# Antibody variants against a YjdM C-terminal domain-containing protein

The target is a bacterial YjdM C-terminal domain-containing protein.

Target sequence: MSDIVVKDSNGTVLVDGDSVTTVKDLKVKGTSETLKRGTLVKNIRLTGRAGEIECNTKKVKGLVLRTEFLKKA

Starting antibody Fv: VH: EVQLVQSGAEVKKPGESLKISCKGSGYKSTNFIIGWVRQMPGKGLEWMGMIHIGHGATRYSPSFQGQVTISADKSITTAYLQWSSLKASDTAMYYCARFRFMKPGRFMDPWGQGTLVTVSS VL: DIVMTQTPLSSPVTLGQPASISCRSSQSLLRTFGNTYLSWLQQRPGQPPRLLIYKVSNRASGVPDRFSGSGAGTDFTLKISRVEAEDVGVYYCMQVSDLPDTFGGGTKVEIK

Predicted starting complex, target first:
């Protein structure tokens, strides 16, 4: 078995604990919240699936974001 | 199959610098993460941080941020743990271990044999 | 930081008898997709730690089936069904669900 490499929108490798910024407005499914473009998201965690990360915001815990919309900070 | 071999024991004086190593072998991929763990004499285990060998990305425990430097040389699949100025309280056994983070899950395996660092005047 | 609390601190056990080690986390270790990243490590005297169990209940390669893990949320257990002389050592739970990674304080298993 091999580990999956997770990369941001620029091809930069992401690991647990990284910070990222959103490259566009992202609606948070199941809430009225939107992460505005340029929002800093700290302490990300990898989910075990390519192309996504898990994070917490002040209002939403366990939020999953697609890495194609993220840039490593 | 993957093995981690650490550099040998060190005896140092306070104020001296030190860089210890953890070399991986049996490795088939550049997606290779090494974590560092401290065990003070008679005490439990403390996670210090980790580094992705292929890309150099690091993460430190808040307790160790600014206290040590974790680095790597991917050409020889080696991670390093470094102090610029050792203190007597740095006396401990230091382990490296491969961090698996996706499949089949998140865990640390295998572990290196340990490097005993003794700092005394 | 997630605090991991192990009990007992010491577990003297008669050869061939079971041992049970508890680990409790200060907050739930449940992640997305039902994952819980709780590991058990064994450290024999004078040796580095060795992975026994990952993701609560999965035995690592080469680990005898007398070792089993269970639990959910904040409450986890390692059981040794019949303790053998080679099982002497210190056992640690470890969580990697949330950074920083943290360990329990350890449980010493010894033969009485």
């Amino acid at each position: 078995m091999s580990d999956i490499v997770v990369k941001d929108s620029n091809g930069t490798v992401l690991v647990d604990g990284d910070s990222v910024t959103t490259v566009k407005d992202l609606k948070v499914k199941g809430t009225s919240e939107t992460l505005k473009r340029g929002t800093l998201v700290k302490n990300i965690r990898l989910t075990g699936r390519a192309g996504e990360i898990e994070c917490n915001t002040k209002k939403v815990k366990g939020l999953v974001l697609r890495t194609e919309f993220l840039k490593k900070a | 199959e993957v093995q981690l071999v650490q550099s040998g024991a060190e005896v140092k004086k306070p104020g001296e610098s030190l860089k210890i190593s953890c070399k991986g072998s049996g490795y088939k991929s550049t997606n290779f993460i090494i974590g560092w763990v401290r065990q003070m004499p008679g005490k439990g285990l403390e996670w210090m941080g980790m580094i992705h060998i292929g890309h150099g990305a690091t993460r430190y425990s808040p307790s160790f941020q600014g206290q040590v430097t974790i680095s790597a040389d991917k050409s020889i699949t080696t991670a390093y743990l470094q102090w610029s100025s050792l203190k007597a309280s740095d006396t401990a056994m230091y382990y490296c271990a491969r961090f698996r983070f996706m499949k089949p899950g998140r865990f640390m395996d295998p572990w290196g044999q340990g490097t005993l660092v003794t700092v005394s005047s | 930081d997630i605090v991991m609390t192990q009990t007992p601190l010491s577990s003297p056990v008669t050869l061939g008898q079971p041992a049970s080690i508890s680990c409790r986390s200060s907050q739930s270790l449940l992640r997305t997709f039902g994952n819980t990243y709780l590991s058990w490590l064994q450290q024999r005297p004078g040796q580095p730690p060795r992975l026994l169990i990952y993701k609560v209940s999965n035995r690592a390669s080469g680990v005898p089936d007398r070792f089993s893990g269970s639990g959910a949320g904040t409450d986890f257990t390692l059981k040794i069904s019949r303790v053998e002389a080679e099982d002497v050592g210190v056992y640690y739970c470890m969580q990697v669900s949330d950074l920083p990674d943290t360990f329990g304080g350890g449980t010493k298993v010894e033969i009485k």

All structures and outcomes here are computed rather than measured, with each effect inferred by comparing predicted interfaces.

## H:R59L

The H:R59L design is predicted to bind less avidly than the starting Fv, which remains the current lead. (H: and L: mark the heavy and light chains, each numbered sequentially; target residues have no prefix.) In CDR-H2, H:Arg59 lies against Gly17 and hydrogen-bonds to its backbone. A leucine side chain cannot donate that bond, which may explain the loss, although the variant cannot be placed reliably on the target.

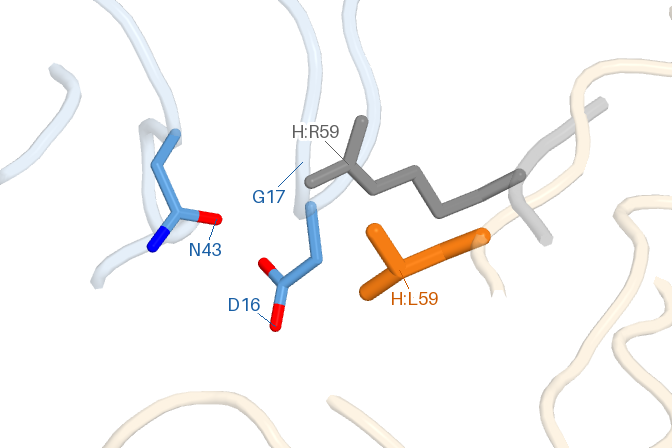
H:R59L near Asp16, Gly17 and Asn43, with the old side chain in gray, the new one in orange and target residues in blue. Each close-up shows one of several predicted models, with close polar atoms joined by dashes; the text goes by what most predictions agree on, which may be fewer bonds.

## L:R31D and L:T32I

When L:R31D and L:T32I are applied, binding is expected to weaken. Both original CDR-L1 residues engage Glu54 on a target strand, L:Arg31 through a salt bridge and L:Thr32 through a hydrogen bond. Neither new side chain can do the same job, but the resulting pose is uncertain and this design cannot separate their effects.

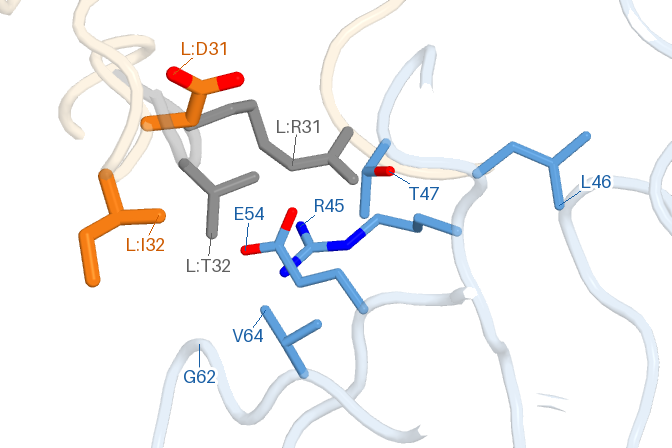
L:R31D and L:T32I laid onto the earlier design's pose, beside Arg45, Glu54 and Val64.

## L:R31D

Carrying L:R31D alone, the binder is predicted to underperform the current lead. L:Arg31 rests against both Glu54 and the like-charged Arg45. Aspartate might suit Arg45, but it would also bring negative charge toward Glu54. That repulsion is a plausible cost, though there is no dependable pose in which to check it.

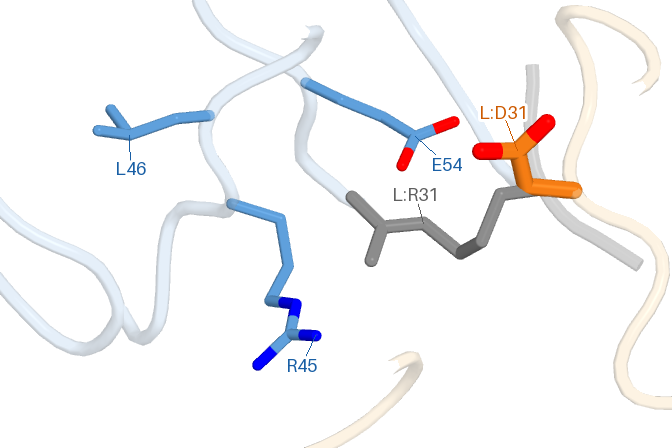
L:R31D with Arg45, Leu46 and Glu54 of the target.

## H:R59I and L:T32H

The design with H:R59I and L:T32H is expected to bind less tightly than the current lead. Like leucine, isoleucine cannot replace the hydrogen bond from H:Arg59 to Gly17. Histidine puts a bulky ring where L:Thr32 fits against Glu54 and Val64. The model settles on no clear arrangement, and either edit could be responsible.

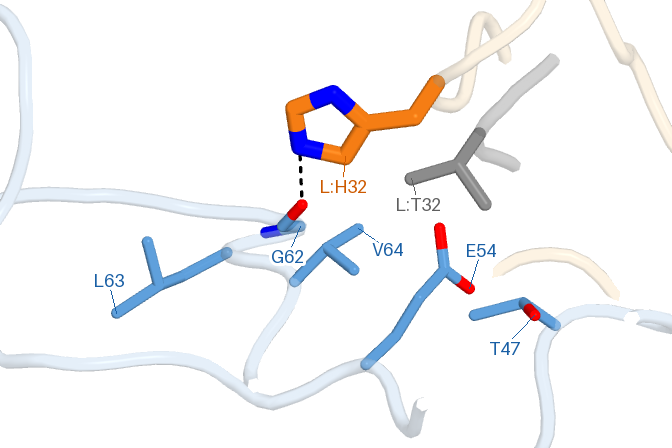
The L:T32H edit beside Glu54, Gly62 and Val64.

## L:T32K and L:F33D

With L:T32K and L:F33D, the predicted hold on the target weakens. L:Phe33 lies against Thr47 and Arg49, and aspartate gives up that aromatic surface. Lysine could in principle pair with Glu54, but may be too long for the space L:Thr32 occupies. Both readings are tentative because the new complex is poorly defined.

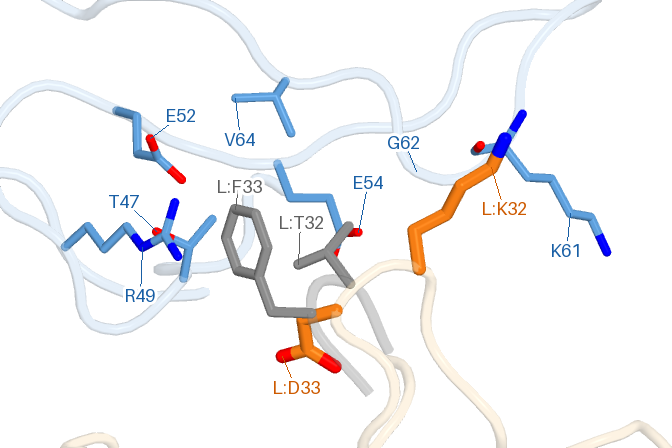
L:T32K and L:F33D among Thr47, Arg49, Glu52 and Glu54.

## L:R31N and L:L99V

The binder carrying L:R31N and L:L99V falls short of the current lead in predicted binding. Asparagine changes the polar group facing Arg45 and Glu54, while valine shortens the CDR-L3 side chain that rests on Asp16. No trustworthy pose emerges to show which change matters.

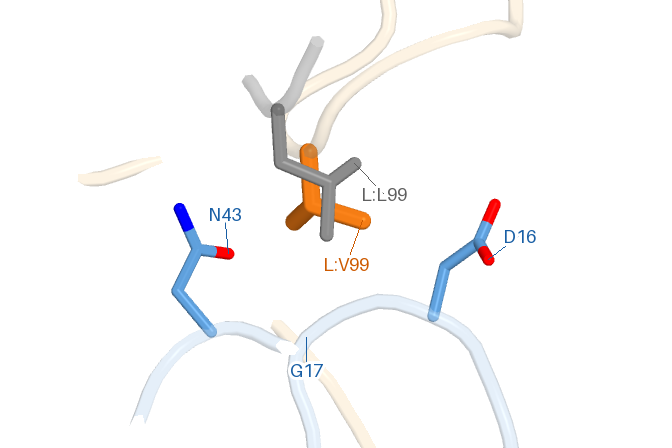
The L:L99V edit near Asp16, Gly17 and Asn43.

## H:H52M and H:R106D

The H:H52M and H:R106D design is predicted to bind less well, leaving the starting Fv as the current lead. H:His52 has no consistent target contact at this stage, whereas H:Arg106 in CDR-H3 forms a salt bridge with Asp16 and hydrogen-bonds to the Leu46 backbone. Charge reversal beside Asp16 is the natural suspect, but it is not tested alone and the variant's placement is unreliable.

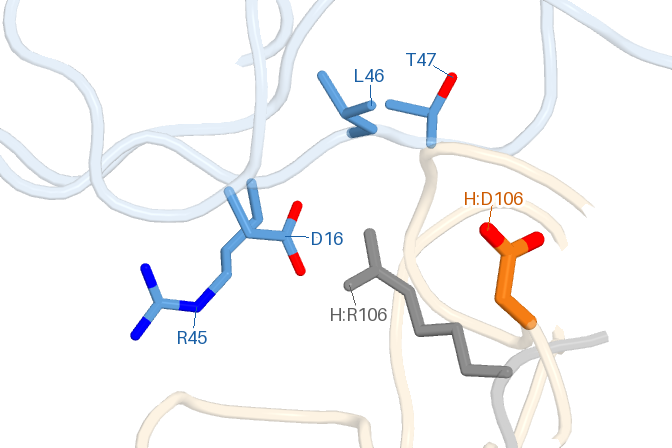
The H:R106D edit with Asp16, Arg45, Leu46 and Thr47.

## H:M102T

When H:M102T is applied, binding is predicted to strengthen, and this design becomes the current lead. In CDR-H3, H:Met102 lies against Asp3, Ile4 and Gly48; the smaller threonine sits against Met1 and Asp3.

The neighbours respond too. H:Arg98 gains a salt bridge with Asp3, H:Arg100 settles against that residue, and H:Phe101 makes a main-chain hydrogen bond with the Ile4 backbone, while H:Asn31 loses its bond to the Asp3 backbone. A compact side chain seems to let the loop fit the target's N-terminal segment more closely.

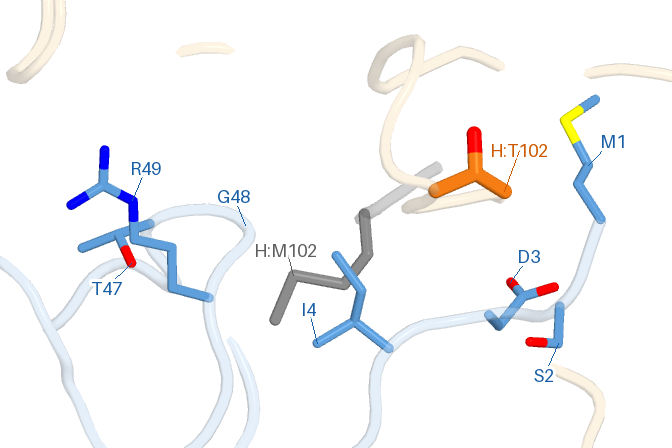
H:M102T beside Met1, Asp3, Ile4 and Gly48.

## L:L99Q

Carrying L:L99Q, the binder matches the current lead in predicted binding, and leucine stays. L:Leu99 rests on Asp16, which glutamine only grazes. Close packing here apparently contributes little, or a polar side chain near the carboxylate offsets its loss.

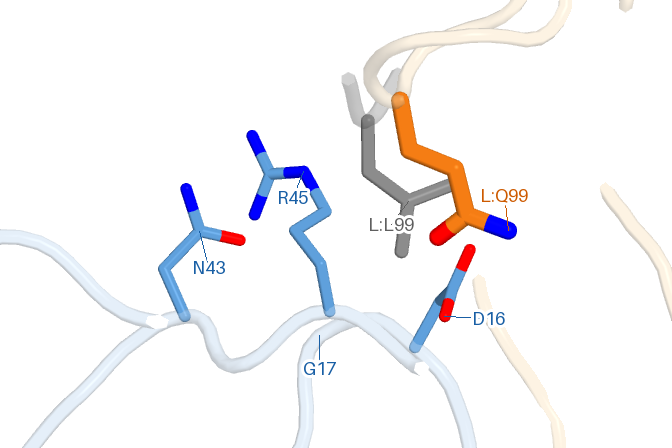
L:L99Q near Asp16, Gly17, Asn43 and Arg45.

## L:F33Y

The L:F33Y design is predicted to bind more avidly than the current lead, and replaces it. Tyrosine keeps the ring's contacts with Thr47, Arg49 and Glu52 and adds a hydrogen bond to Glu52. The added hydroxyl probably accounts for the gain, since it gives a nearby carboxylate a partner without sacrificing packing.

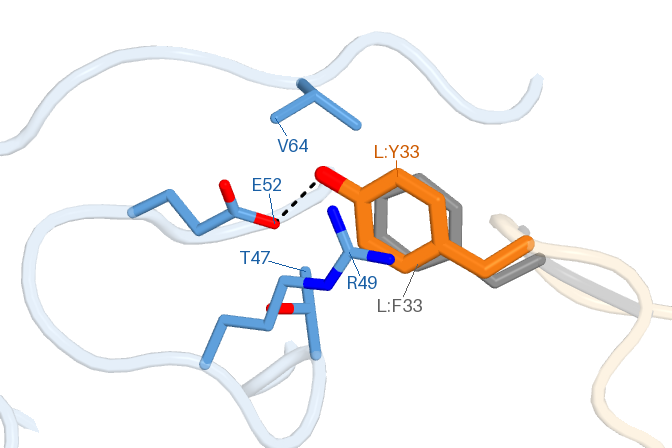
L:F33Y with Thr47, Arg49, Glu52 and Val64.

## H:F99M

With H:F99M, binding is expected to persist essentially unchanged, so the edit is not kept. Phenylalanine and methionine each merely brush Asp3, consistent with a peripheral CDR-H3 position where either hydrophobic side chain will serve.

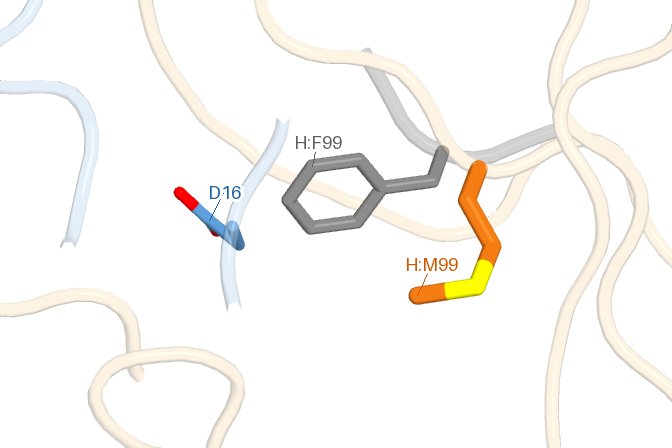
H:F99M shown with the target's Asp16.

## H:T102Y and L:D98Q

The binder with H:T102Y and L:D98Q is predicted to underperform the current lead, and both edits are dropped. Tyrosine returns to the contacts methionine made with Asp3, Ile4 and Gly48, and the gains at H:Arg98, H:Arg100 and H:Phe101 disappear. In CDR-L3, neutral glutamine loses the salt bridge from L:Asp98 to Arg45.

Hydrogen bonds from H:Asn31 and H:Arg106 to the target backbone reappear and H:Lys103 meets Met1, apparently without compensating. Added bulk, lost charge or both could explain the result.

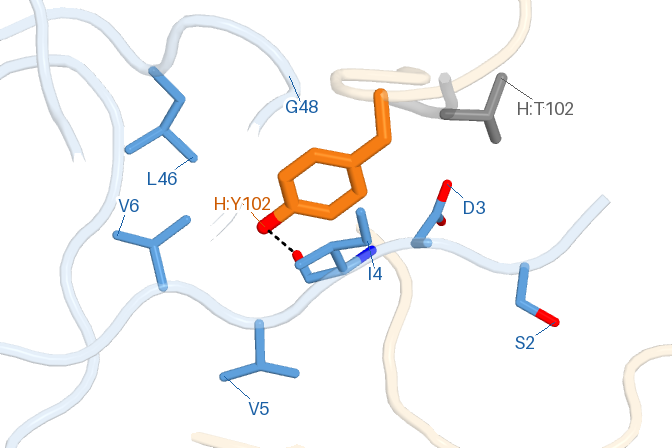
The H:T102Y edit beside Asp3, Ile4 and Gly48.

## H:F101I and H:P104A

The design with H:F101I and H:P104A is expected to bind more tightly and becomes the current lead. Isoleucine keeps the backbone bond with Ile4 and the contact with Leu46, but gives up a backbone bond to Asp3 and packing against Thr47 and Gly48. Alanine only skims Met1, where proline sat closely.

The edited residues thus touch less of the target, while H:Lys103 gains contact with Met1 and H:Arg106 recovers its bond to the Leu46 backbone. Removing a large ring and proline's constraint may let CDR-H3 settle better, but neither edit can be credited alone.

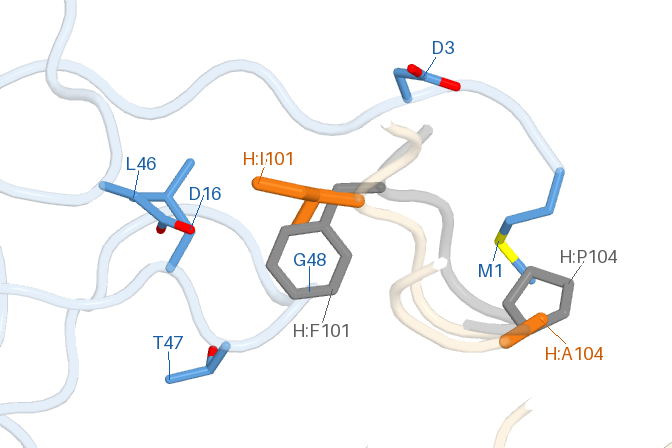
H:F101I and H:P104A with Met1, Asp3, Leu46, Thr47 and Gly48.

## L:Y37S and L:S97Y

When L:Y37S and L:S97Y are applied, modelled binding weakens, and the current lead stands. Serine loses the faint contact of L:Tyr37 with Thr47, while L:Tyr97 retains the backbone hydrogen bond to Arg45. These local changes explain little. Elsewhere, H:Lys103 loses its packing against Met1 and L:Thr32 against Glu54, so the cost may be indirect.

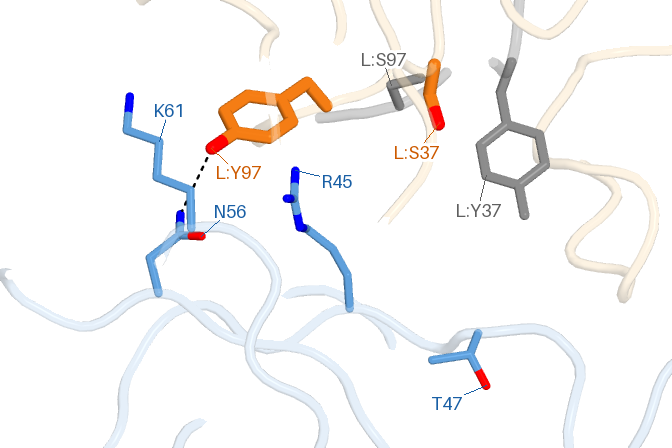
L:Y37S and L:S97Y near Arg45, Thr47, Asn56 and Lys61.

## L:T32V and L:D101F

Carrying L:T32V and L:D101F, the binder is predicted to outperform the current lead, and both edits go forward. Valine, nearly the shape of threonine, keeps the contacts with Glu54, Gly62 and Val64, adds Thr47, and hydrogen-bonds to Glu54 through its backbone. L:Phe101 just reaches Asp16, whereas L:Asp101 had no stable contact.

Contact with Met1 passes from H:Lys103 to H:Ala104, and L:Ser97 loses its backbone bond to Arg45. The gain could reflect better nonpolar packing, removal of a negative charge near Asp16, or both.

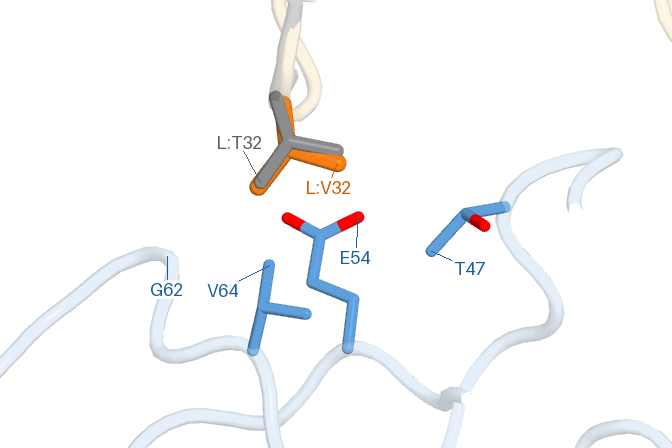
The L:T32V edit among Thr47, Glu54, Gly62 and Val64.

## H:K103N

The H:K103N design is expected to bind about as well as the current lead and is not carried forward. Lysine only brushes Ile4 and Gly48, while asparagine bonds to the Ser2 backbone through both main chain and side chain. H:Thr102 also meets Ser2, and L:Tyr54 meets Met1. However, H:Arg100 loses its bond to the Met1 backbone and its packing against Asp3, so the changes appear to cancel.

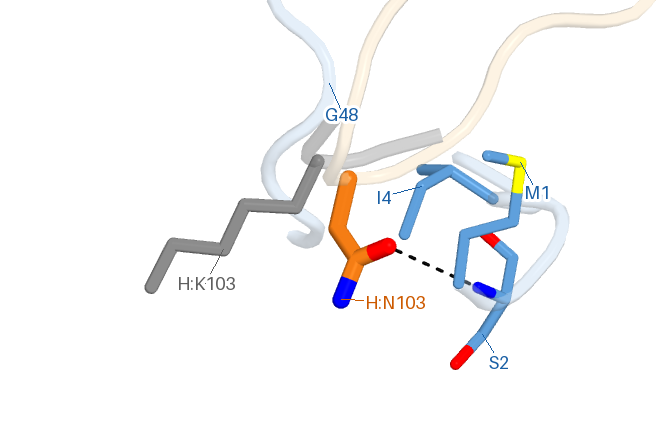
H:K103N beside Met1, Ser2, Ile4 and Gly48.

## H:H55V and L:R31A

With H:H55V and L:R31A, binding is expected to strengthen, making this the current lead. Valine lies against Val13 as histidine did. Alanine gives up the salt bridge to Glu54 but also removes a positive charge beside Arg45, which now packs against H:Arg106 and hydrogen-bonds with the backbone and side chain of L:Ser97.

A small nonpolar residue may free Arg45 without pushing a polar group toward Glu54, as aspartate or asparagine could. The contribution of H:H55V cannot be separated, though, and those earlier edits were made in a different background.

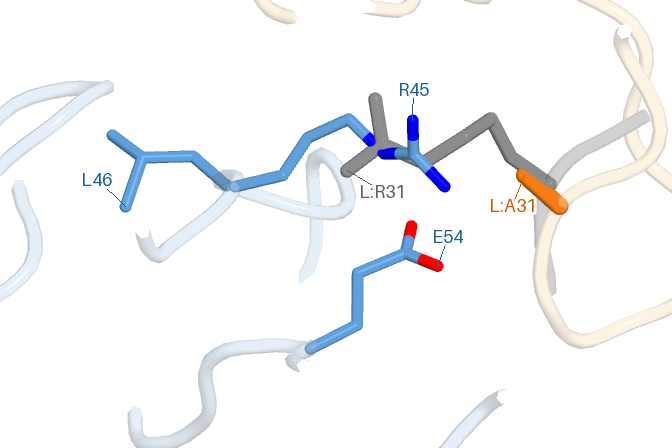
The L:R31A edit with Arg45, Leu46 and Glu54.

## L:S97G

The binder carrying L:S97G equals the current lead in predicted binding, so serine is retained. Glycine loses the side-chain hydrogen bond to Arg45 but keeps the backbone one, suggesting that the hydroxyl is dispensable.

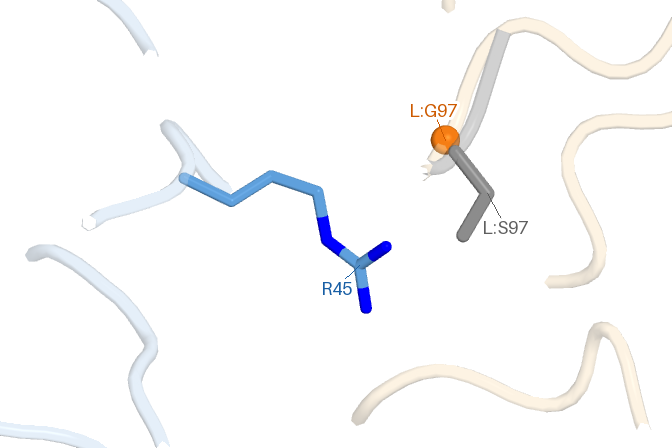
L:S97G next to the target's Arg45.

## The combined edits

The best design overall carries H:H55V, H:F101I, H:M102T, H:P104A, L:R31A, L:T32V, L:F33Y and L:D101F. It is predicted to bind far better than the starting Fv, and its interface is modelled with confidence.

Final sequence: VH: EVQLVQSGAEVKKPGESLKISCKGSGYKSTNFIIGWVRQMPGKGLEWMGMIHIGVGATRYSPSFQGQVTISADKSITTAYLQWSSLKASDTAMYYCARFRITKAGRFMDPWGQGTLVTVSS VL: DIVMTQTPLSSPVTLGQPASISCRSSQSLLAVYGNTYLSWLQQRPGQPPRLLIYKVSNRASGVPDRFSGSGAGTDFTLKISRVEAEDVGVYYCMQVSDLPFTFGGGTKVEIK

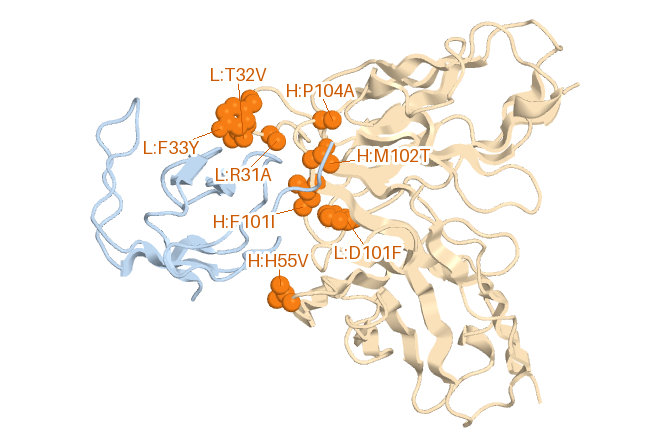
The whole final complex, with the target in pale blue, the binder in pale orange and side chains that differ from the start as orange spheres.

## What this target wants from a binder

The predictions favor arginines facing the target's acidic loops. In the final complex, H:Arg98 and H:Arg100 pair with Asp3, H:Arg106 with Asp16, and H:Arg59 with Asp18. Within CDR-H3, compact residues appear to suit the target's N-terminal segment. H:Thr102 is the clearest case, with H:Ile101 and H:Ala104 supported as a pair, in a loop that bonds backbone to backbone with Ile4.

On the light chain, the predictions favor an aromatic hydrogen-bond donor, L:Tyr33, against Thr47, Arg49 and Glu52. Paired edits also point to a small branched residue, L:Val32, against Glu54 and Val64, and to an acidic partner for Arg45, L:Asp98, with the small, neutral L:Ala31 nearby. There is some latitude at H:Phe99, H:Lys103, L:Ser97 and L:Leu99, each of which accepts a substitution with little predicted effect.

The clearest things to avoid are an aliphatic replacement for H:Arg59 and an aspartate in place of the original L:Arg31. Designs that reverse the charge of H:Arg106, enlarge the side chain at H:Thr102 or L:Val32, strip the ring from L:Tyr33 or neutralize L:Asp98 also have weaker predicted binding, although that evidence comes mostly from combined edits.